# Recognition of thioredoxin by a helical minibinder

Thioredoxin is a small redox protein that reduces disulfide bonds in other proteins. The site considered here is a partly hydrophobic strand, flanked by helices and loops bearing acidic and amide side chains.

Target sequence: MATIDVTEENFEQTVTSEGITLVDAWADWCGPCKRFAPVYEKASEEHTDATFAKLDTEANQGLASALEIQSIPTLMIFRDGILVFREAGALPPAALEDLLKQVKDLDMAEVRRQVEEQNAQQA

Starting binder: DKLLEAAKKKLEENGIDYDLVAPLFKLQLKIGSKIAEERGEDDIEAIAERVLRNFLFIYRQMARQ

Structure prediction before any mutation:
């Protein structure tokens, strides 16, 4: 299974899973989304160790609003339940490939330490 | 790198210590820069602002909630 659909019902469960989860926010009326879709689909078939999710922003307007999506496509990447990347606009194939490499190489112990320090400062 | 310095300045203007957030901020900056090159964008301040805006969403999500 290459890509999966996320909705308001399964979004949290999907993005909080261990490993890497990508979310492509899209809509039928969006030309750039249609051009990005084959790039995203191909990557999903080549990177079976990550979850490639799609969020239909028309069908899930409340979730799209909560995620503050103001333009589409918007790509978000979660690793181990932590949002680690967000970018509006379609990514070229080379940029998407480099992004996945960088996300896989993240020092998650350092990322988790940052989260803990930020939360302590907000006391 | 002029983009890095511009982006660091915008981060500091938002009260965020670069050294605290460097791993994710650098990721956002590196990919944002690559996207800008592919789009032919050369306005360093505009690119830095977009990188910061994307990162601020991530930063807010890191808070316990």
């Amino acid at each position: 299974m290459a890509t999966i659909d996320v909705t308001e019902e399964n979004f949290e469960q999907t993005v909080t899973s261990e490993g890497i989860t990508l979310v492509d926010a899209w809509a039928d009326w969006c030309g750039p989304c249609k051009r990005f879709a084959p790039v995203y689909e191909k990557a999903s078939e080549e990177h079976t160790d990550a979850t490639f999710a799609k969020l239909d922003t028309e069908a899930n307007q409340g979730l799209a609003s909560a995620l503050e999506i103001q333009s589409i496509p918007t790509l978000m990447i979660f690793r181990d339940g932590i949002l680690v990347f967000r970018e509006a606009g379609a990514l070229p194939p080379a940029a998407l490939e480099d992004l996945l490499k960088q996300v896989k190489d993240l020092d998650m112990a350092e990322v988790r330490r940052q989260v803990e320090e930020q939360n302590a400062q907000q006391a | 790198d002029k983009l890095l310095e511009a982006a660091k300045k915008k981060l500091e203007e938002n009260g965020i210590d670069y050294d605290l957030v460097a791993p994710l901020f650098k990721l956002q900056l590196k990919i944002g820069s690559k996207i800008a090159e592919e789009r032919g964008e050369d306005d360093i301040e505009a690119i830095a602002e977009r990188v910061l805006r994307n990162f601020l969403f991530i930063y807010r999500q890191m808070a316990r909630q």

The binder has 65 residues, so every higher residue number below belongs to the target. Its second and third helices lie against the target strand around Phe85. All structures and outcomes here are computed predictions rather than measurements. Each variant is made from, and compared with, the best design so far, called the incumbent.

(1) The L24G+L27S+E38A change seems to hurt predicted binding severely. In the incumbent, binder Leu24 rests against target Val84, Leu106 and Val111, Leu27 against Phe85 and Gln102, and Glu38 against Pro92. The variant has no reliably modelled position, plausibly because smaller side chains give up this packing and glycine weakens the helix.

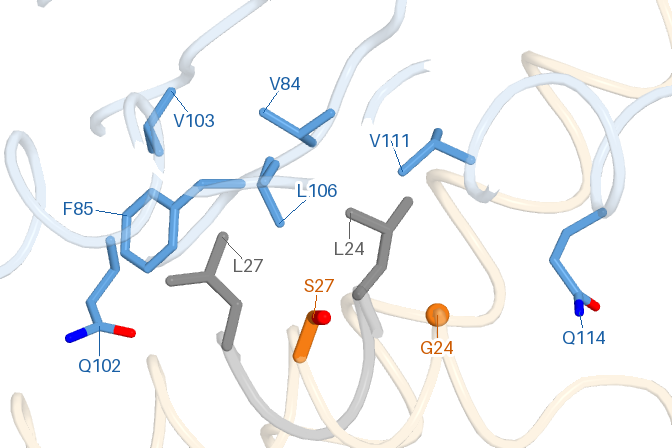
L27S and L24G near target Val84, Phe85 and Leu106, with old side chains gray, new ones orange and target residues blue. Here and below, any dashes link polar atoms that lie close in one sampled model; the discussion ignores those that don't recur across predictions.

(2) D19E+K30R+M62L is flagged for a predicted affinity gain and becomes the incumbent. Binder Arg30 keeps the lysine's contact with target Gln102 and adds a salt bridge to Asp98, a plausible source of the gain. Leu62 retains the methionine's contact with Val115 but not Gln114, while residue 19 has no lasting partner before or after.

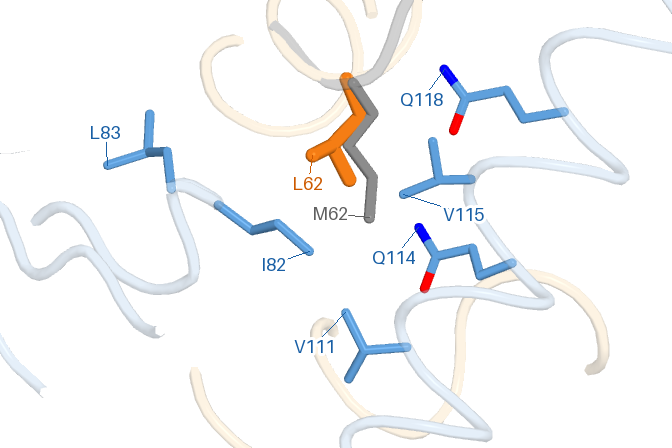
M62L beside target Gln114 and Val115.

(3) Binding under L20D+V21L+L27R+I58L is predicted to be greatly impaired, and no dependable complex emerges. Binder Leu20 and Val21 had met the target's last helix, while Leu27 and Ile58 converged on Phe85. Arg27 would bring charge toward nonpolar Phe85 and Leu99, though its effect cannot be separated from the others.

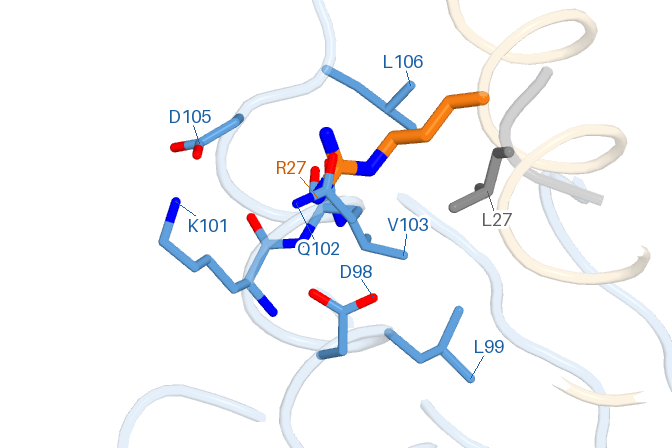
L27R, overlaid on the earlier design's pose, near target Leu99, Gln102 and Leu106.

(4) For L20Y+Q28N+R39P+N54M, the computed effect is strongly unfavorable, leaving the binder's placement uncertain. In the incumbent, binder Gln28 hydrogen-bonds to the backbone of target Arg86, and Asn54 to Glu87. The shorter Asn28 may not reach, and Met54 lacks an amide. Proline may also distort the second helix, while Tyr20 adds bulk near Gln114.

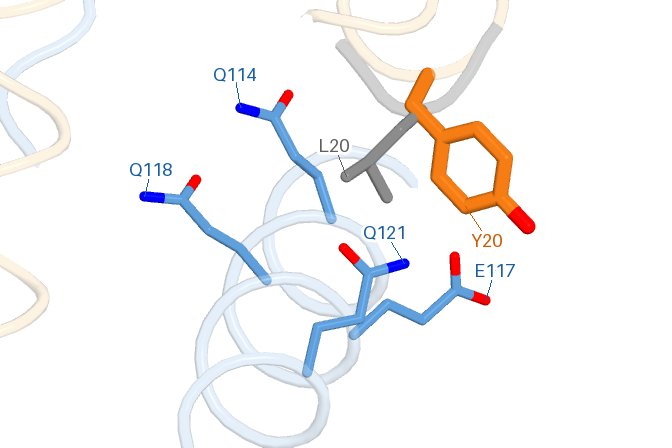
L20Y, overlaid on the earlier design's pose, near target Gln114, Glu117 and Gln118.

(5) The R39F+N54K+Y59L change appears to weaken modelled binding sharply. Binder Asn54 had bonded to target Glu87, Tyr59 had leaned on Gln118, and Arg39 had grazed the loop around Gly89. No trustworthy arrangement is found, so disruption of these contacts is only a likely cause.

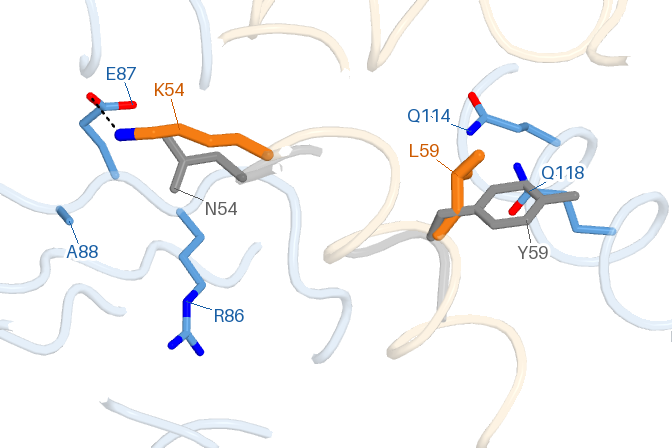
N54K and Y59L with target Arg86, Glu87 and Gln118.

(6) L20D+K34R+L52V+A63L registers a predicted gain in affinity and is carried forward. Binder Arg34 forms a salt bridge with target Asp98, which lysine merely touched. Asp20 trades leucine's packing for a hydrogen bond to Gln118, Leu63 covers Gln118, Asn119 and Gln122 more fully than alanine, and Val52 makes no steady contact. L20D is thus tolerable here, which points toward its companions in variant 3.

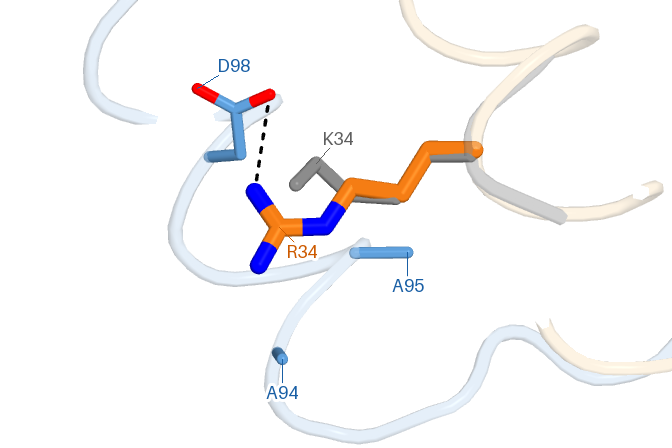
K34R beside target Ala94, Ala95 and Asp98.

(7) Binding under V21L+A22Q+Q28E+N54R is expected to be impaired. Binder Arg54 gains a salt bridge to target Glu87, and the backbones of Leu21 and Gln22 bond to Gln114. However, Glu28 loses glutamine's hydrogen bonds to Glu87 and the Arg86 backbone. A carboxylate cannot replace an amide as a donor, and this loss may outweigh the additions.

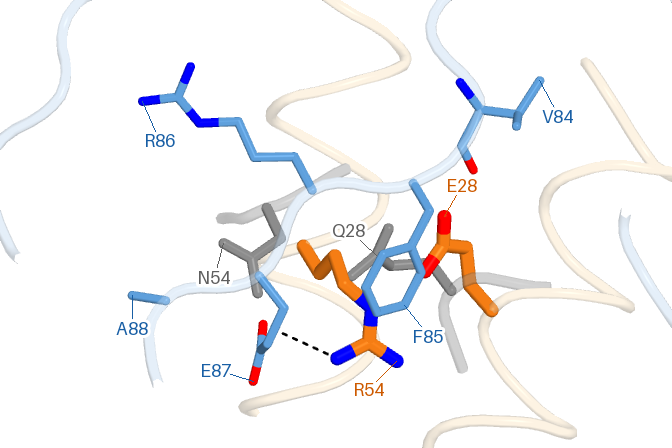
N54R and Q28E along target Phe85, Arg86 and Glu87.

(8) For I31S+R34H, the predicted effect on binding is unfavorable. Binder Ser31 keeps isoleucine's contact with target Phe85 but not with Asp98 or Leu99. His34, shorter than arginine and mostly uncharged, gives up the Asp98 salt bridge and the packing against Ala94 and Ala95. Either mutation could be responsible.

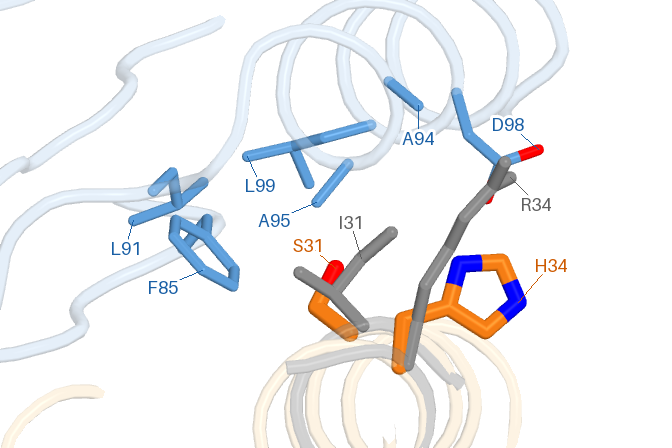
I31S and R34H near target Phe85, Asp98 and Leu99.

(9) The K9R+G32A change seems to do little to predicted binding, and the incumbent stays. Binder residue 9 has no regular target partner, and Ala32, like the glycine, only brushes target Glu87. Gln28 loses its hydrogen bond to Glu87 at no evident cost.

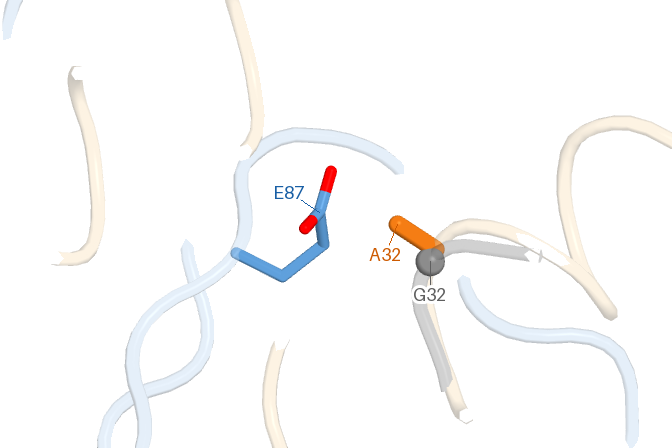
G32A beside target Glu87.

(10) I31R+N54E+I58W+R64M is flagged for a large predicted affinity loss, with no credible docking. Binder Glu54 would face the like charge of target Glu87, formerly a hydrogen-bond partner. Arg31 and Trp58 may also crowd the surface around Phe85 where isoleucines had fitted. Arg64 had only skimmed Glu68.

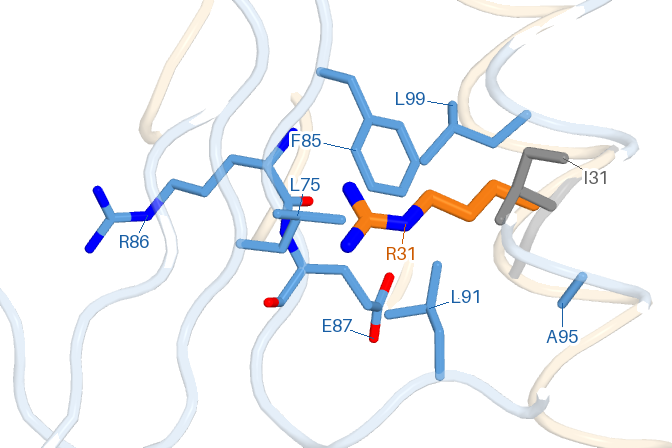
I31R, overlaid on the earlier design's pose, near target Phe85, Leu91 and Leu99.

(11) Modelled binding under E19L+I58Y is severely impaired. Binder residue 19 keeps its backbone bond to target Gln114, so suspicion falls on Tyr58. It gains a hydrogen bond to the Leu83 backbone but leaves Phe85. Nearby, binder Phe57 loses Leu83 and Arg60 loses its salt bridge to Glu68, suggesting that the ring displaces its neighbors.

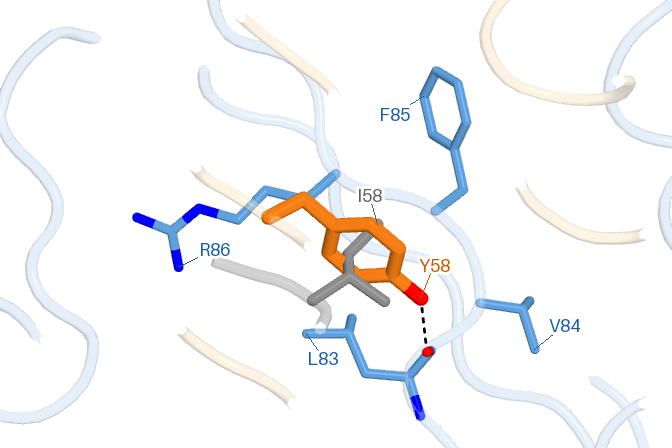
I58Y against target Leu83, Val84, Phe85 and Arg86.

(12) For Q28Y+N54W+Q61F+L62N, the expected effect is highly unfavorable, and the bound geometry is unresolved. Aromatic rings replace binder amides that met target Leu83, Arg86 and Glu87, and polar Asn62 replaces a leucine resting on Val115. Crowding and lost hydrogen bonds along the strand are reasonable explanations.

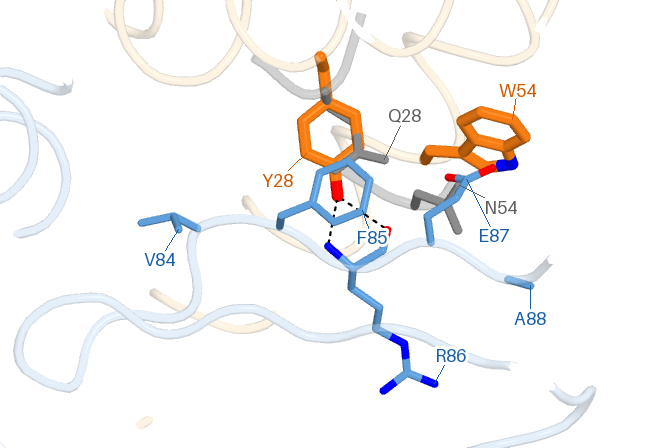
Q28Y and N54W near target Phe85, Arg86 and Glu87.

(13) The L4F+A6I change seems to help predicted binding and gives a new incumbent. Both positions lie in the binder's first helix, without sustained target contact before or after, and Gln28 loses its bond to target Glu87. The contacts do not explain the gain.

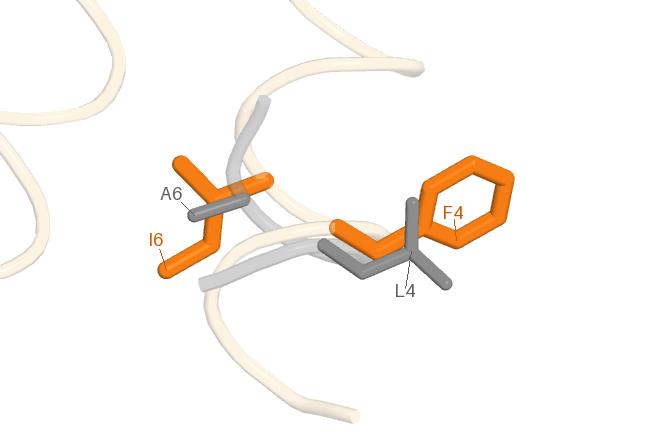
L4F and A6I, with no target residue close enough to draw.

(14) I31S+E37K registers a computed affinity gain and is retained. Binder Ser31 again keeps only target Phe85, and residue 37 remains without a partner. Elsewhere, Arg39 gains a salt bridge to Glu87 and a hydrogen bond to the Ala88 backbone, while Arg64 meets Asn119 and Leu24 leaves Leu106. The contrast with variant 8 suggests that losing Arg34 mattered there, although the backgrounds differ.

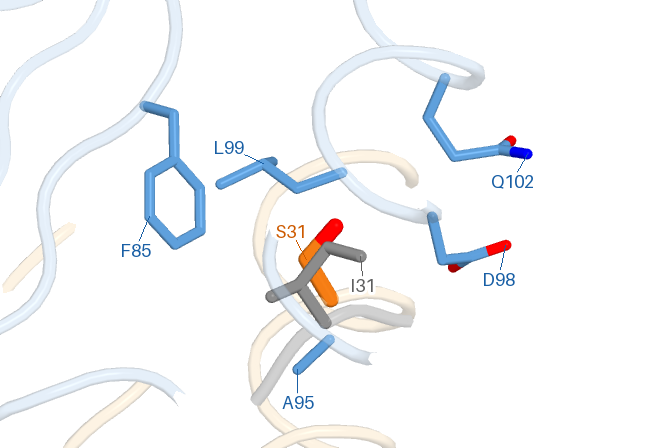
I31S near target Phe85, Asp98 and Leu99.

(15) Binding under A22S+Q28R+L63V is predicted to be much weaker, with no convincing placement. Binder Ala22 had scarcely reached target Gln114, and Leu63 had rested on Gln118. Arg28 may be too long to reproduce glutamine's fit against Phe85 and its bond to the Arg86 backbone.

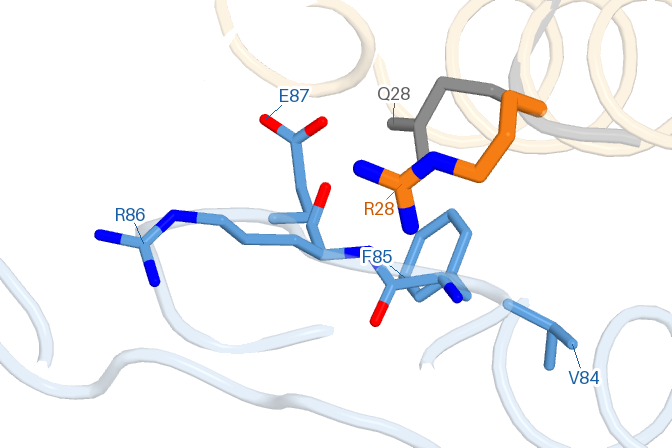
Q28R, overlaid on the earlier design's pose, beside target Phe85 and Arg86.

(16) For V21H+I58M, the modelled effect is strongly unfavorable. Binder Met58 keeps isoleucine's partners and adds target Val84, while His21, replacing a marginal valine, hydrogen-bonds to Gln118. Meanwhile the bonds from Asp20 to Gln118, Glu19 to Gln114 and Arg39 to Ala90 disappear. Histidine may compete with Asp20, but the contacts explain so large a loss only in part.

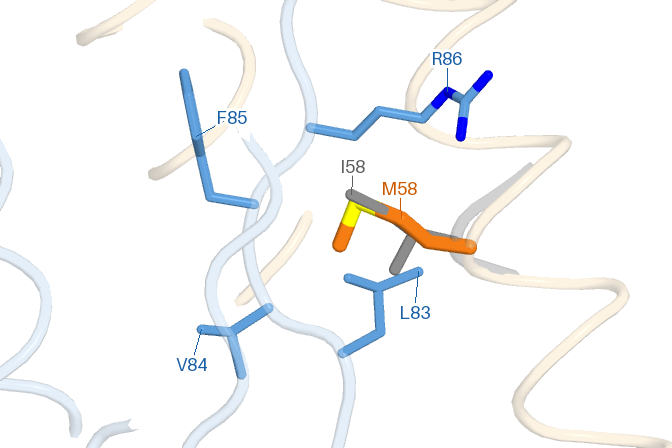
I58M against target Leu83, Val84, Phe85 and Arg86.

The best design overall is variant 14, predicted to bind far better than the start. It carries L4F+A6I+D19E+L20D+K30R+I31S+K34R+E37K+L52V+M62L+A63L.

Final binder: DKLFEIAKKKLEENGIDYEDVAPLFKLQLRSGSRIAKERGEDDIEAIAERVVRNFLFIYRQLLRQ

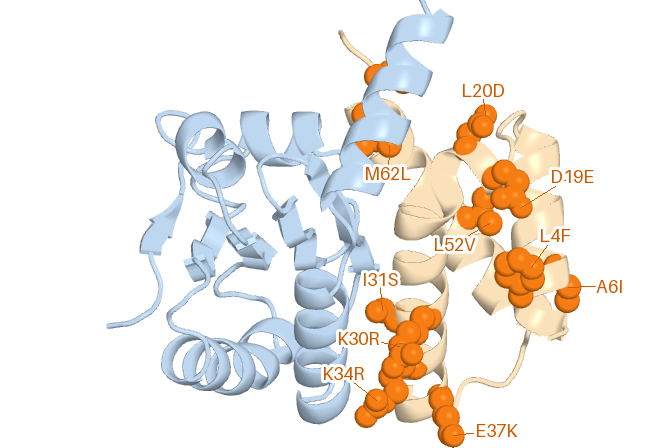
The final complex, with the target pale blue, the binder pale orange and side chains that differ from the start as orange spheres.

The predictions favor a nonpolar center: binder Leu24 against target Val84 and Val111, Leu27 against Val103 and Leu106, and Phe57 and Ile58 over the strand around Leu83. Beside it, they favor the neutral amides Gln28 and Asn54, which hydrogen-bond to the Arg86 backbone. At the rim, they favor arginines facing target acids, with positions 30 and 34 at Asp98, 39 and 50 at Glu87, and 60 at Glu68. The target's last helix suits hydrogen-bonding side chains at binder positions 20 and 59, and leucines at 62 and 63.

No mutation is tested alone, so the cautions are inferences. Position 31 can accept serine, but every variant that replaces Gln28, Asn54 or Ile58 fares worse. The predictions favor keeping those residues, preserving the leucines at 24 and 27, and avoiding extra bulk or charge over the middle of the strand.